# Shaping a minibinder against a bacterial deaminase

Our target is a bacterial 2-iminobutanoate/2-iminopropanoate deaminase.

Target sequence: MSTAVSAQHPYRPAVRAGQFVFVSGALSVDRDYVPVPGRVEALDAAADRMLERLATAGGGLDDVVKLTYFVTDLSLREEANRQFERLFAVARPARTFVEVSALPYGATVEIDAIACLTAEPGAVGE

Starting binder: MSEAERKRIKEFYDETLASMRKLIEKLRALKASGNRNPDKVAELEFHIGIRDELLRRYLKALGIESPAYEEAKRSKEEVFAL

Modelled complex:
Amino acid sequence: MSTAVSAQHPYRPAVRAGQFVFVSGALSVDRDYVPVPGRVEALDAAADRMLERLATAGGGLDDVVKLTYFVTDLSLREEANRQFERLFAVARPARTFVEVSALPYGATVEIDAIACLTAEPGAVGE
Amino acid sequence: MSEAERKRIKEFYDETLASMRKLIEKLRALKASGNRNPDKVAELEFHIGIRDELLRRYLKALGIESPAYEEAKRSKEEVFAL
Repeated sequence: MSTAVSAQHPYRPAVRAGQFVFVSGALSVDRDYVPVPGRVEALDAAADRMLERLATAGGGLDDVVKLTYFVTDLSLREEANRQFERLFAVARPARTFVEVSALPYGATVEIDAIACLTAEPGAVGE
Repeated sequence: MSEAERKRIKEFYDETLASMRKLIEKLRALKASGNRNPDKVAELEFHIGIRDELLRRYLKALGIESPAYEEAKRSKEEVFAL
């Protein structure tokens, strides 16, 4: 059984480089790395995990500028489009959507993200 | 906002509210179980928070108040306090 502790993976959940944050691909698994079944449920699980990872580096929804969806079933595209619209109703990031032959742990969805953090609110030259 | 955009935001609102309620019940069950993994609690609280933020954005865009949302928000606050 693989460990559920993230500190045992060789990579960081998110890395800040200047104003950018690079979020490691978040899989459609629960905290014990058990795959989340379903279509919308898996998409939401991956998105939730991606946002958790982004938050550890100080980013939020409005900071996301690029997403990449990796799925094991291309027919998920319509559900993914709807989820994307739900999350980004105002300012929409760029997106790549691609099918892969497999994902770790038997997951069906993986989402990574690039975010651009703005300066502190008071530092935005008002 | 167009009638089409308004309808779509209303659909997102309905779906997100249902999702939030489901997550609140999962958190309630976890806390009632007596087996409170703090990492799983924090995870559920964060996921509920995402829905709450989205719902607030949808209501602002629609320009409406929602008793159903206010009830869900109270349920969230109650469960977070357990």

Every structure and every change in binding you will meet here comes from computation, not measurement.

## 1. Asp39 to Ser, Leu54 to Ala, Tyr58 to His

We begin on the binder's second helix. Asp39 forms a salt bridge with the target's Arg31, Leu54 rests against its Leu61 and Leu87, and Tyr58 hydrogen-bonds to its Arg86 backbone.

With these substitutions, the predicted hold on the target is far weaker. No reliable bound arrangement emerges, so we cannot divide the blame. The starting design remains the current lead.

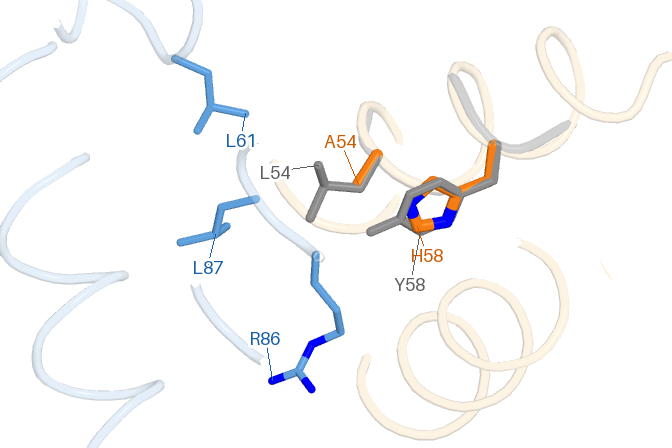
Tyr58 to His and Leu54 to Ala, laid onto the earlier pose near target Leu61, Arg86 and Leu87, with old side chains gray, new ones orange and target residues blue. Throughout, dashed lines are the polar contacts of just the one model drawn; the text goes by what most predictions agree on, which may be fewer bonds.

## 2. Glu5 to Arg

Glu5, on the binder's first helix, makes no lasting contact with the target.

The computed binding call is essentially unchanged. Arginine hydrogen-bonds to the backbone of target Ala89, but a bond to a loop may gain little over a bond to water. We keep Glu5.

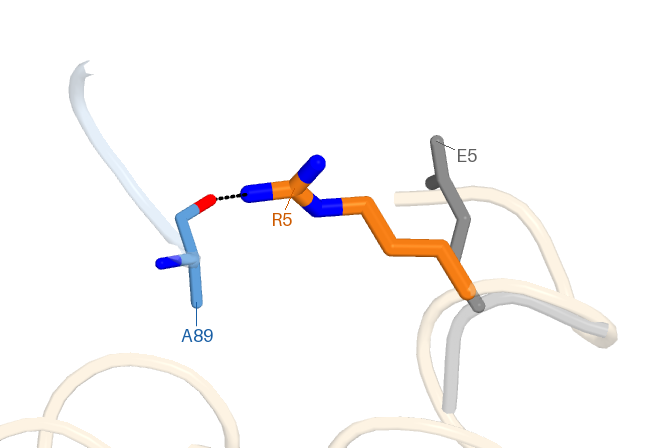
Glu5 to Arg, with target Ala89.

## 3. Asp39 to Asn, Glu43 to Thr, Arg57 to Tyr

Binder Asp39 pairs with target Arg31, and Glu43 sits near the like-charged target Glu52. Binder Arg57 lies against target Leu61 and pairs with Asp62.

Here the predicted verdict is strongly unfavorable. Asn39 loses contact, Thr43 only grazes the target, and Tyr57 shifts to target Val90. Losing both salt bridges may contribute, though no substitution is isolated. We keep none.

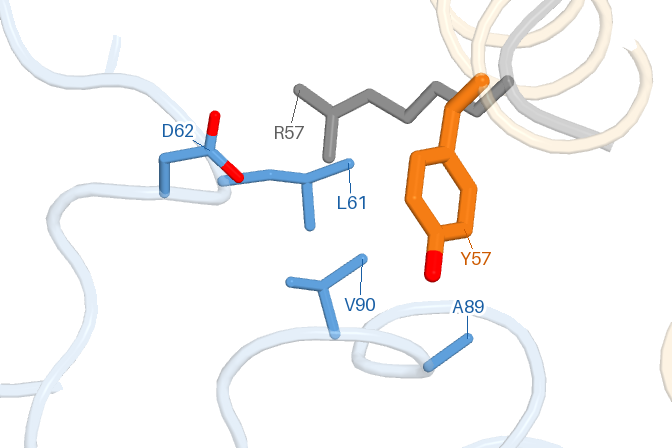
Arg57 to Tyr, with target Leu61, Asp62 and Val90.

## 4. Glu43 to Trp

Now we change only binder Glu43, the acid beside target Glu52.

This candidate is predicted to fall far short of the current lead. The model finds no convincing placement, leaving no contacts to explain why. Glu43 stays.

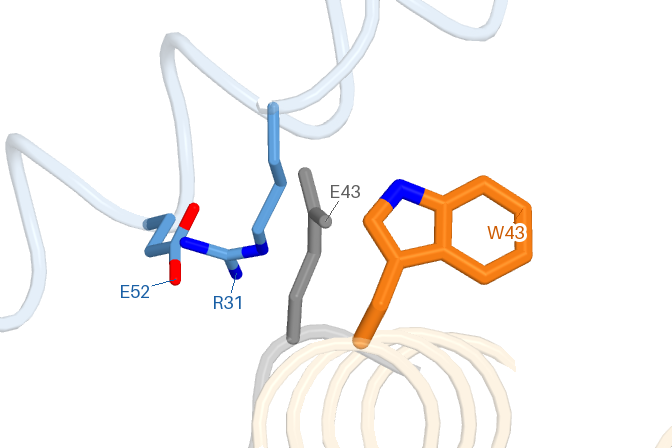
Glu43 to Trp, with target Arg31 and Glu52.

## 5. Asp39 to Leu, Glu43 to Gly, Ile50 to Val

Again we replace the binder's acids facing target Arg31 and Glu52, along with Ile50, which touches target Asp48 and Leu51.

Binding is expected to be on par with the current lead. Leu39 hydrogen-bonds to Arg31 through the backbone, Gly43 hardly reaches the target, and Val50 retains Leu51. The Asp39 salt bridge seems dispensable in this combination, perhaps because a repulsion leaves with it. Nothing carries forward.

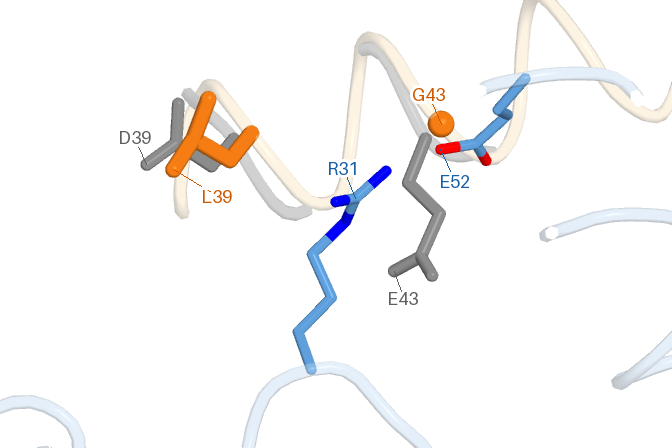
Glu43 to Gly and Asp39 to Leu, with target Arg31 and Glu52.

## 6. Asp52 to Ala

The binder's Asp52 sits in the second helix, with no regular partner on the target.

In this variant, the modelled hold is stronger. Alanine has no partner either, and binder Arg8 loses both its bridge to target Glu85 and its closeness to Arg82. The contacts offer no clear explanation, but alanine favors helices more than aspartate does and may steady the fold. This becomes the current lead.

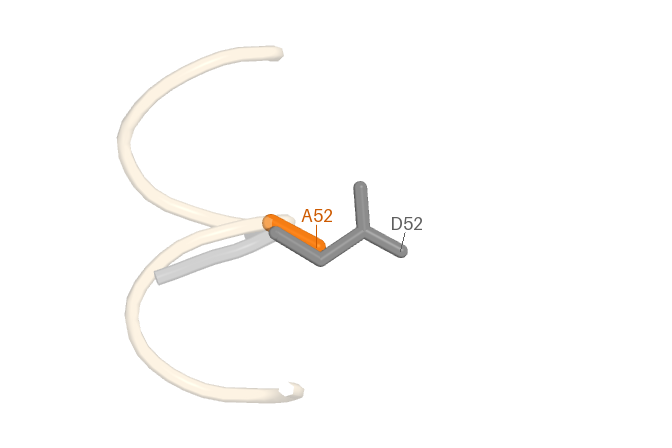
Asp52 to Ala, with no target residue close enough to draw.

## 7. Glu43 to Trp

With Ala52 in place, binder Glu43 touches target Arg31 and still neighbors Glu52.

The predicted call for tryptophan is much weakened. Again there is no trustworthy pose to interpret, and we keep the glutamate.

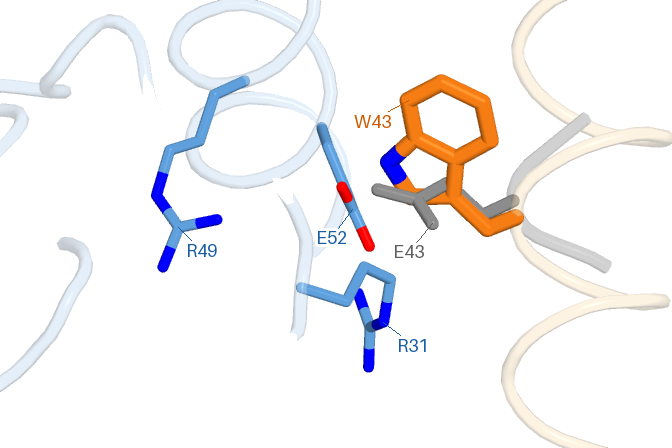
Glu43 to Trp, with target Arg31, Arg49 and Glu52.

## 8. Phe12 to Tyr

Phe12, on the binder's first helix, lies across target Arg82, Glu85 and Arg86.

Looking at tyrosine, the computed verdict is neutral. It hydrogen-bonds to Glu85, retains Arg86 and reaches Ala89, but leaves Arg82, while binder Ile50 loses target Asp48. Gains and losses apparently balance, so Phe12 stays.

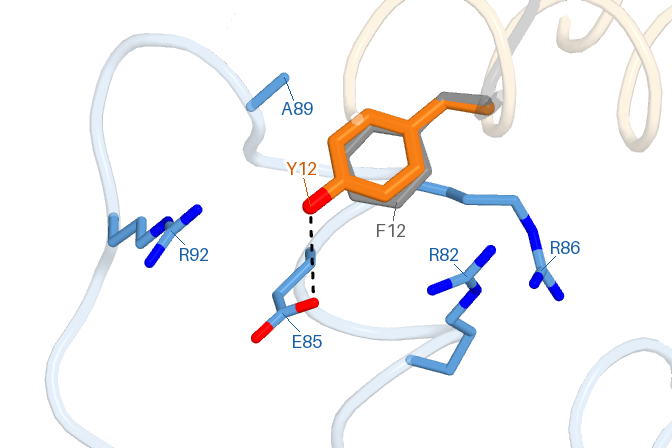
Phe12 to Tyr, with target Arg82, Glu85, Arg86 and Ala89.

## 9. Leu54 to Ile

In the current lead, binder Leu54 nestles against target Leu87.

The isoleucine candidate is predicted to underperform by a wide margin. It touches target Leu61 instead of Leu87. These side chains are isomers, so shape probably matters: branching nearer the backbone may put Leu87 out of reach. We retain leucine.

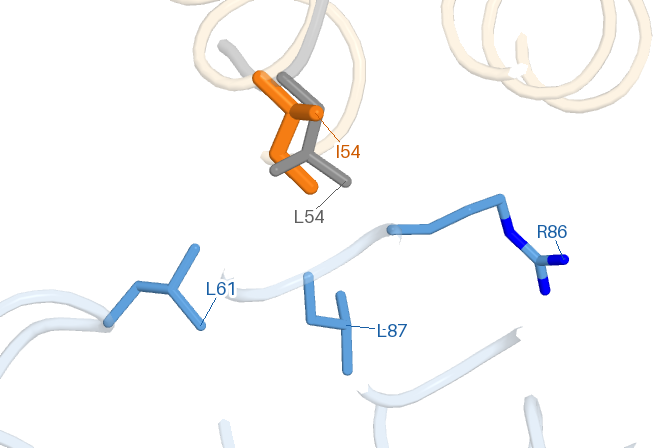
Leu54 to Ile, with target Leu61 and Leu87.

## 10. Phe46 to Asn

Binder Phe46 covers Leu51, Glu52 and Ala55 on a target helix.

The prediction is a looser binder. Asparagine just brushes Glu52, and binder His47 stops resting against that residue. A small polar group likely cannot cover this partly nonpolar patch, so Phe46 stays.

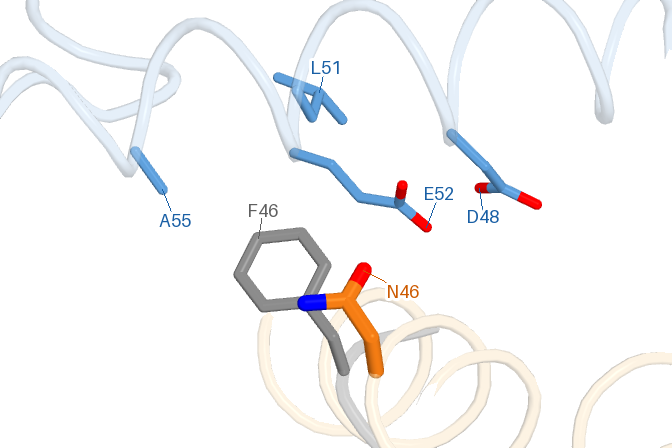
Phe46 to Asn, with target Leu51, Glu52 and Ala55.

## 11. His47 to Arg

Binder His47 touches target Asp48 and Glu52, hydrogen-bonding to the latter.

With arginine, the predicted grip is stronger. Arg47 lies along Asp48 and forms a salt bridge with it. Binder Arg51 gains a bridge to target Asp44, and Arg8 returns to target Glu85 and Arg82. A dependable positive charge probably suits this acidic stretch better than a mostly neutral histidine. This is now the current lead.

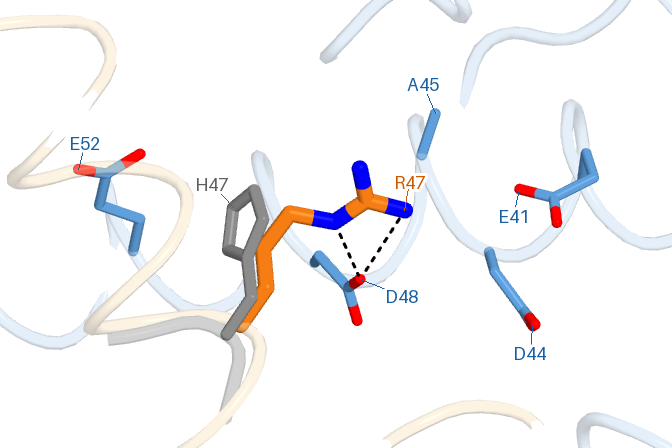
His47 to Arg, with target Asp44, Asp48 and Glu52.

## 12. Lys10 to Leu, Glu43 to Trp, Gly49 to Asn

Binder Lys10 and Gly49 have no persistent target contacts. Glu43 now touches target Arg31, pairs with Arg49 and remains near Glu52.

The computed binding call is improved. Trp43 spreads across target Arg31, Asp48, Arg49 and Glu52, while Leu10 and Asn49 stay clear of the target. Binder Phe46 loses Ala55, and Arg8 moves from Arg82 and Glu85 toward target Arg92.

Why does tryptophan fit now? Arg47 or the accompanying substitutions may help seat it, but we cannot separate their effects. All three enter the current lead.

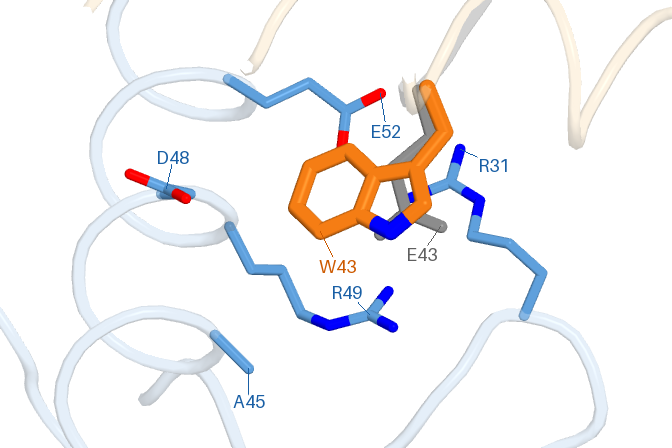
Glu43 to Trp, with target Arg31, Asp48, Arg49 and Glu52.

## 13. Phe12 to Met, Arg57 to His, Tyr58 to Leu

Binder Phe12 spans target Arg82, Glu85 and Arg86. Arg57 pairs with target Asp62, and Tyr58 bonds to the Arg86 backbone.

For this trio, the predicted verdict is unfavorable. Met12 misses Arg82, His57 disengages, and Leu58 only skims target Ala89. Binder Glu11 also loses its bridge to Arg82. Any of these losses could matter, and the current lead stands.

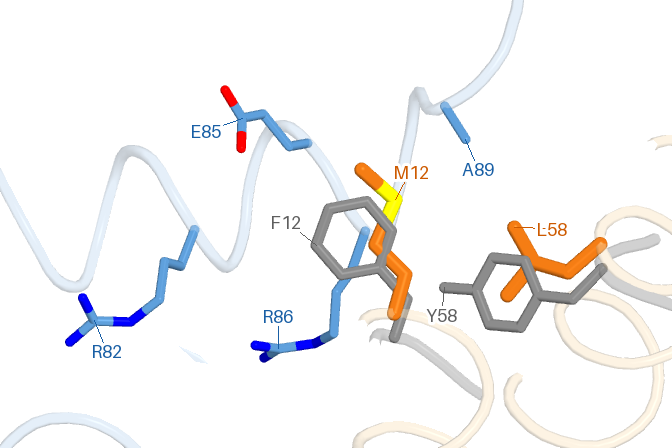
Phe12 to Met and Tyr58 to Leu, with target Arg82, Glu85, Arg86 and Ala89.

## 14. Phe12 to Glu

Next we alter only binder Phe12, the ring over target Arg82, Glu85 and Arg86.

This candidate is expected to bind less well than the current lead. Glutamate touches Arg86 but sits beside the negative Glu85. Repulsion and the loss of a flat surface are plausible causes. Phe12 stays.

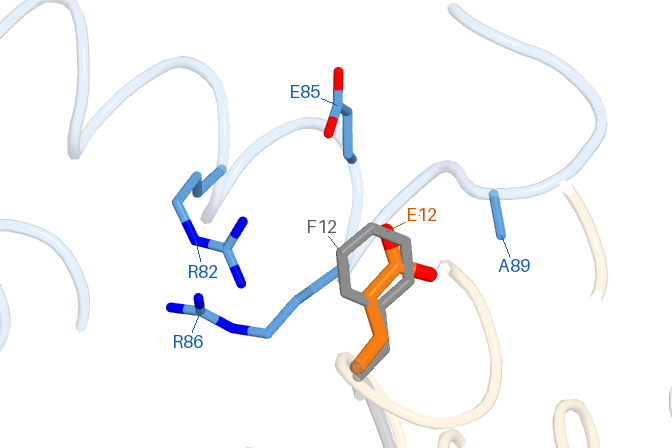
Phe12 to Glu, with target Arg82, Glu85 and Arg86.

## 15. Phe12 to Tyr

We revisit the same binder ring and its target partners, Arg82, Glu85 and Arg86, now with Arg47 and Trp43 present.

Predicted binding is level with the current lead. Tyrosine again bonds to Glu85 and trades Arg82 for Ala89, while binder Arg8 leaves target Arg92. The ring seems to matter more than the hydroxyl. We keep phenylalanine.

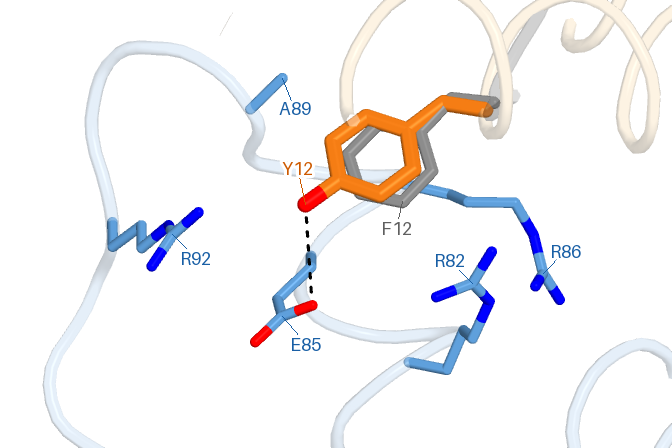
Phe12 to Tyr, with target Glu85, Arg86, Ala89 and Arg92.

## 16. Arg47 to Lys

Binder Arg47 leans on target Asp48 and forms a salt bridge with it.

In the lysine variant, the modelled hold is weaker. Lysine touches Asp48 without the bridge, and binder Arg51 loses target Asp44, although contacts with target Ala55 and Leu61 return. Charge alone seems insufficient, and arginine's reach and forked tip may fit the carboxylate better. Arg47 stays.

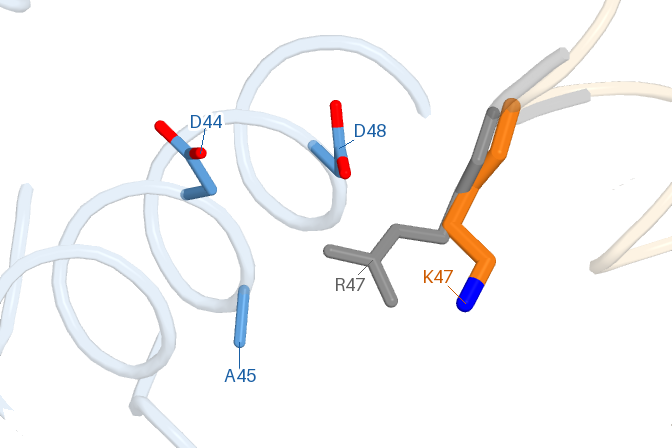
Arg47 to Lys, with target Asp44 and Asp48.

## 17. Phe12 to Asn, Lys22 to Asn, Trp43 to Glu

Binder Phe12 covers target Arg82, Glu85 and Arg86, and Trp43 covers target Arg31, Asp48, Arg49 and Glu52. Lys22, on the first helix, has no stable partner across the interface.

The predicted call is weakened. Asn12 retains only Arg86, and Asn22 stays out of contact. Glu43 bridges to Arg31 and Arg49 but sits near Glu52, and binder Asp39 loses its Arg31 bridge. Because both rings go together, this does not isolate tryptophan's worth. We keep the current lead.

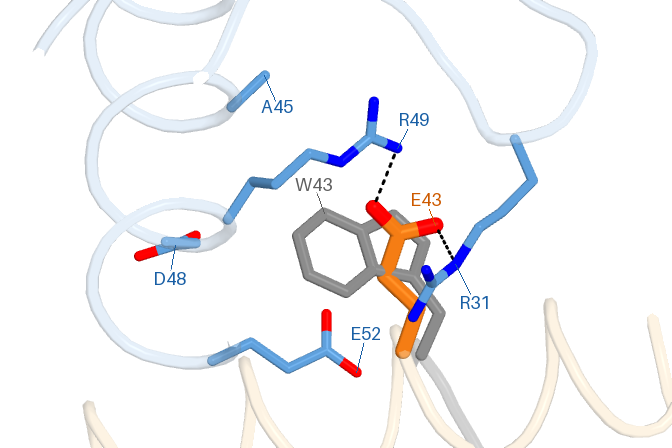
Trp43 to Glu, with target Arg31, Asp48, Arg49 and Glu52.

## 18. Glu11 to Arg

Glu11, on the binder's first helix, forms a salt bridge with target Arg82.

Looking at this charge reversal, the computed verdict is neutral. Arg11 rests against Arg82 despite their like charges, and binder Phe12 loses that contact. Arginines can stack, and the original bridge may contribute little. Glu11 stays.

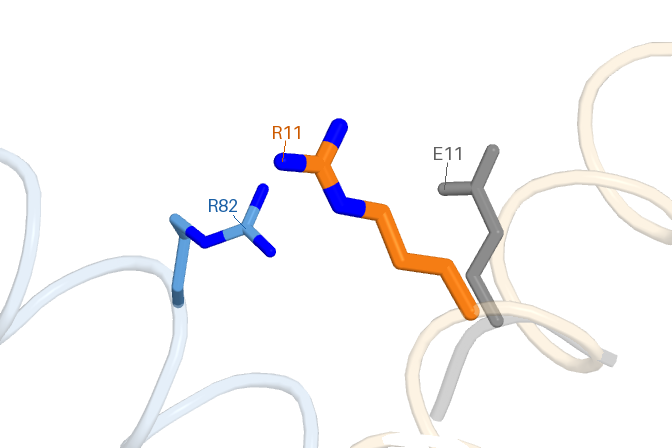
Glu11 to Arg, with target Arg82.

## 19. Arg47 to Leu

We return to binder Arg47 and its salt bridge with target Asp48.

Carrying leucine, the binder is predicted to trail the current lead by far. Leucine touches Asp48 but cannot pair with its charge, which likely explains much of the drop. Binder Glu15 also loses its bridge to target Arg86, and renewed contacts with target Glu85 and Leu61 do not appear to compensate. We retain arginine.

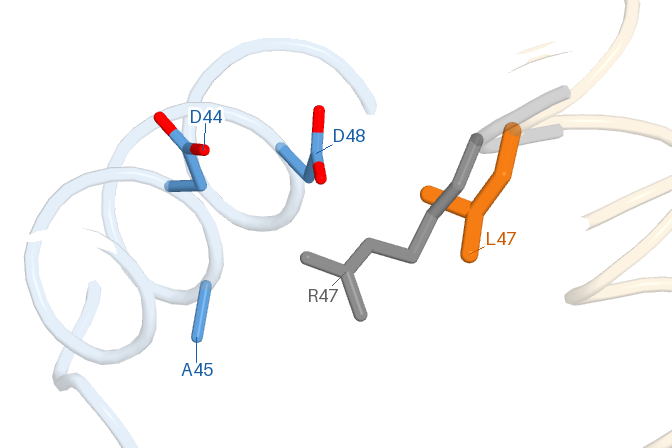
Arg47 to Leu, with target Asp44 and Asp48.

## What this target wants

Our best design is candidate 12, which carries Lys10 to Leu, Glu43 to Trp, His47 to Arg, Gly49 to Asn and Asp52 to Ala. It is predicted to bind far better than the start, with a confidently modelled interface.

Final binder: MSEAERKRILEFYDETLASMRKLIEKLRALKASGNRNPDKVAWLEFRINIRAELLRRYLKALGIESPAYEEAKRSKEEVFAL

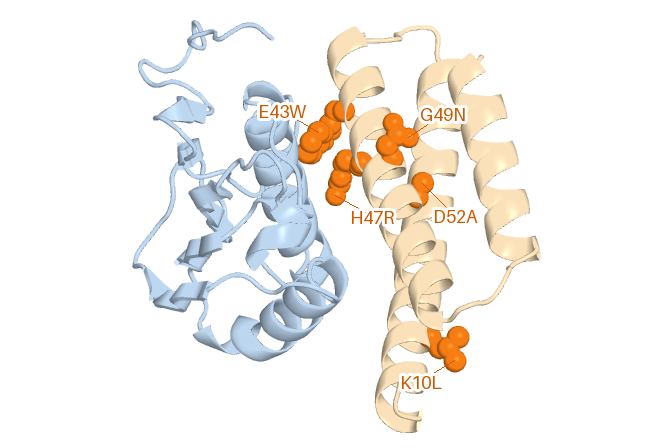
The final complex, with the target pale blue, the binder pale orange and side chains that differ from the start as orange spheres.

The predictions favor arginine at binder position 47, facing target Asp48, with Arg51 bridging to target Asp44 and Asp48. They favor leucine at 54 against target Leu87, phenylalanine at 46 over target Leu51 and Glu52, and phenylalanine or tyrosine at 12 over target Glu85 and Arg86. Alanine at 52 helps without touching the target. Tryptophan at 43 is favored only in company with Arg47, Leu10 and Asn49.

Binder Arg57 and Tyr58 reach target Asp62 and the Arg86 backbone and look worth keeping, though neither is tested alone. Positions 5 and 11 appear more forgiving.

The predictions argue against small polar replacements for the rings at 12 and 46, isoleucine at 54, and lysine or leucine at 47. Even a substitution that preserves size or charge can lose the fit this surface seems to need.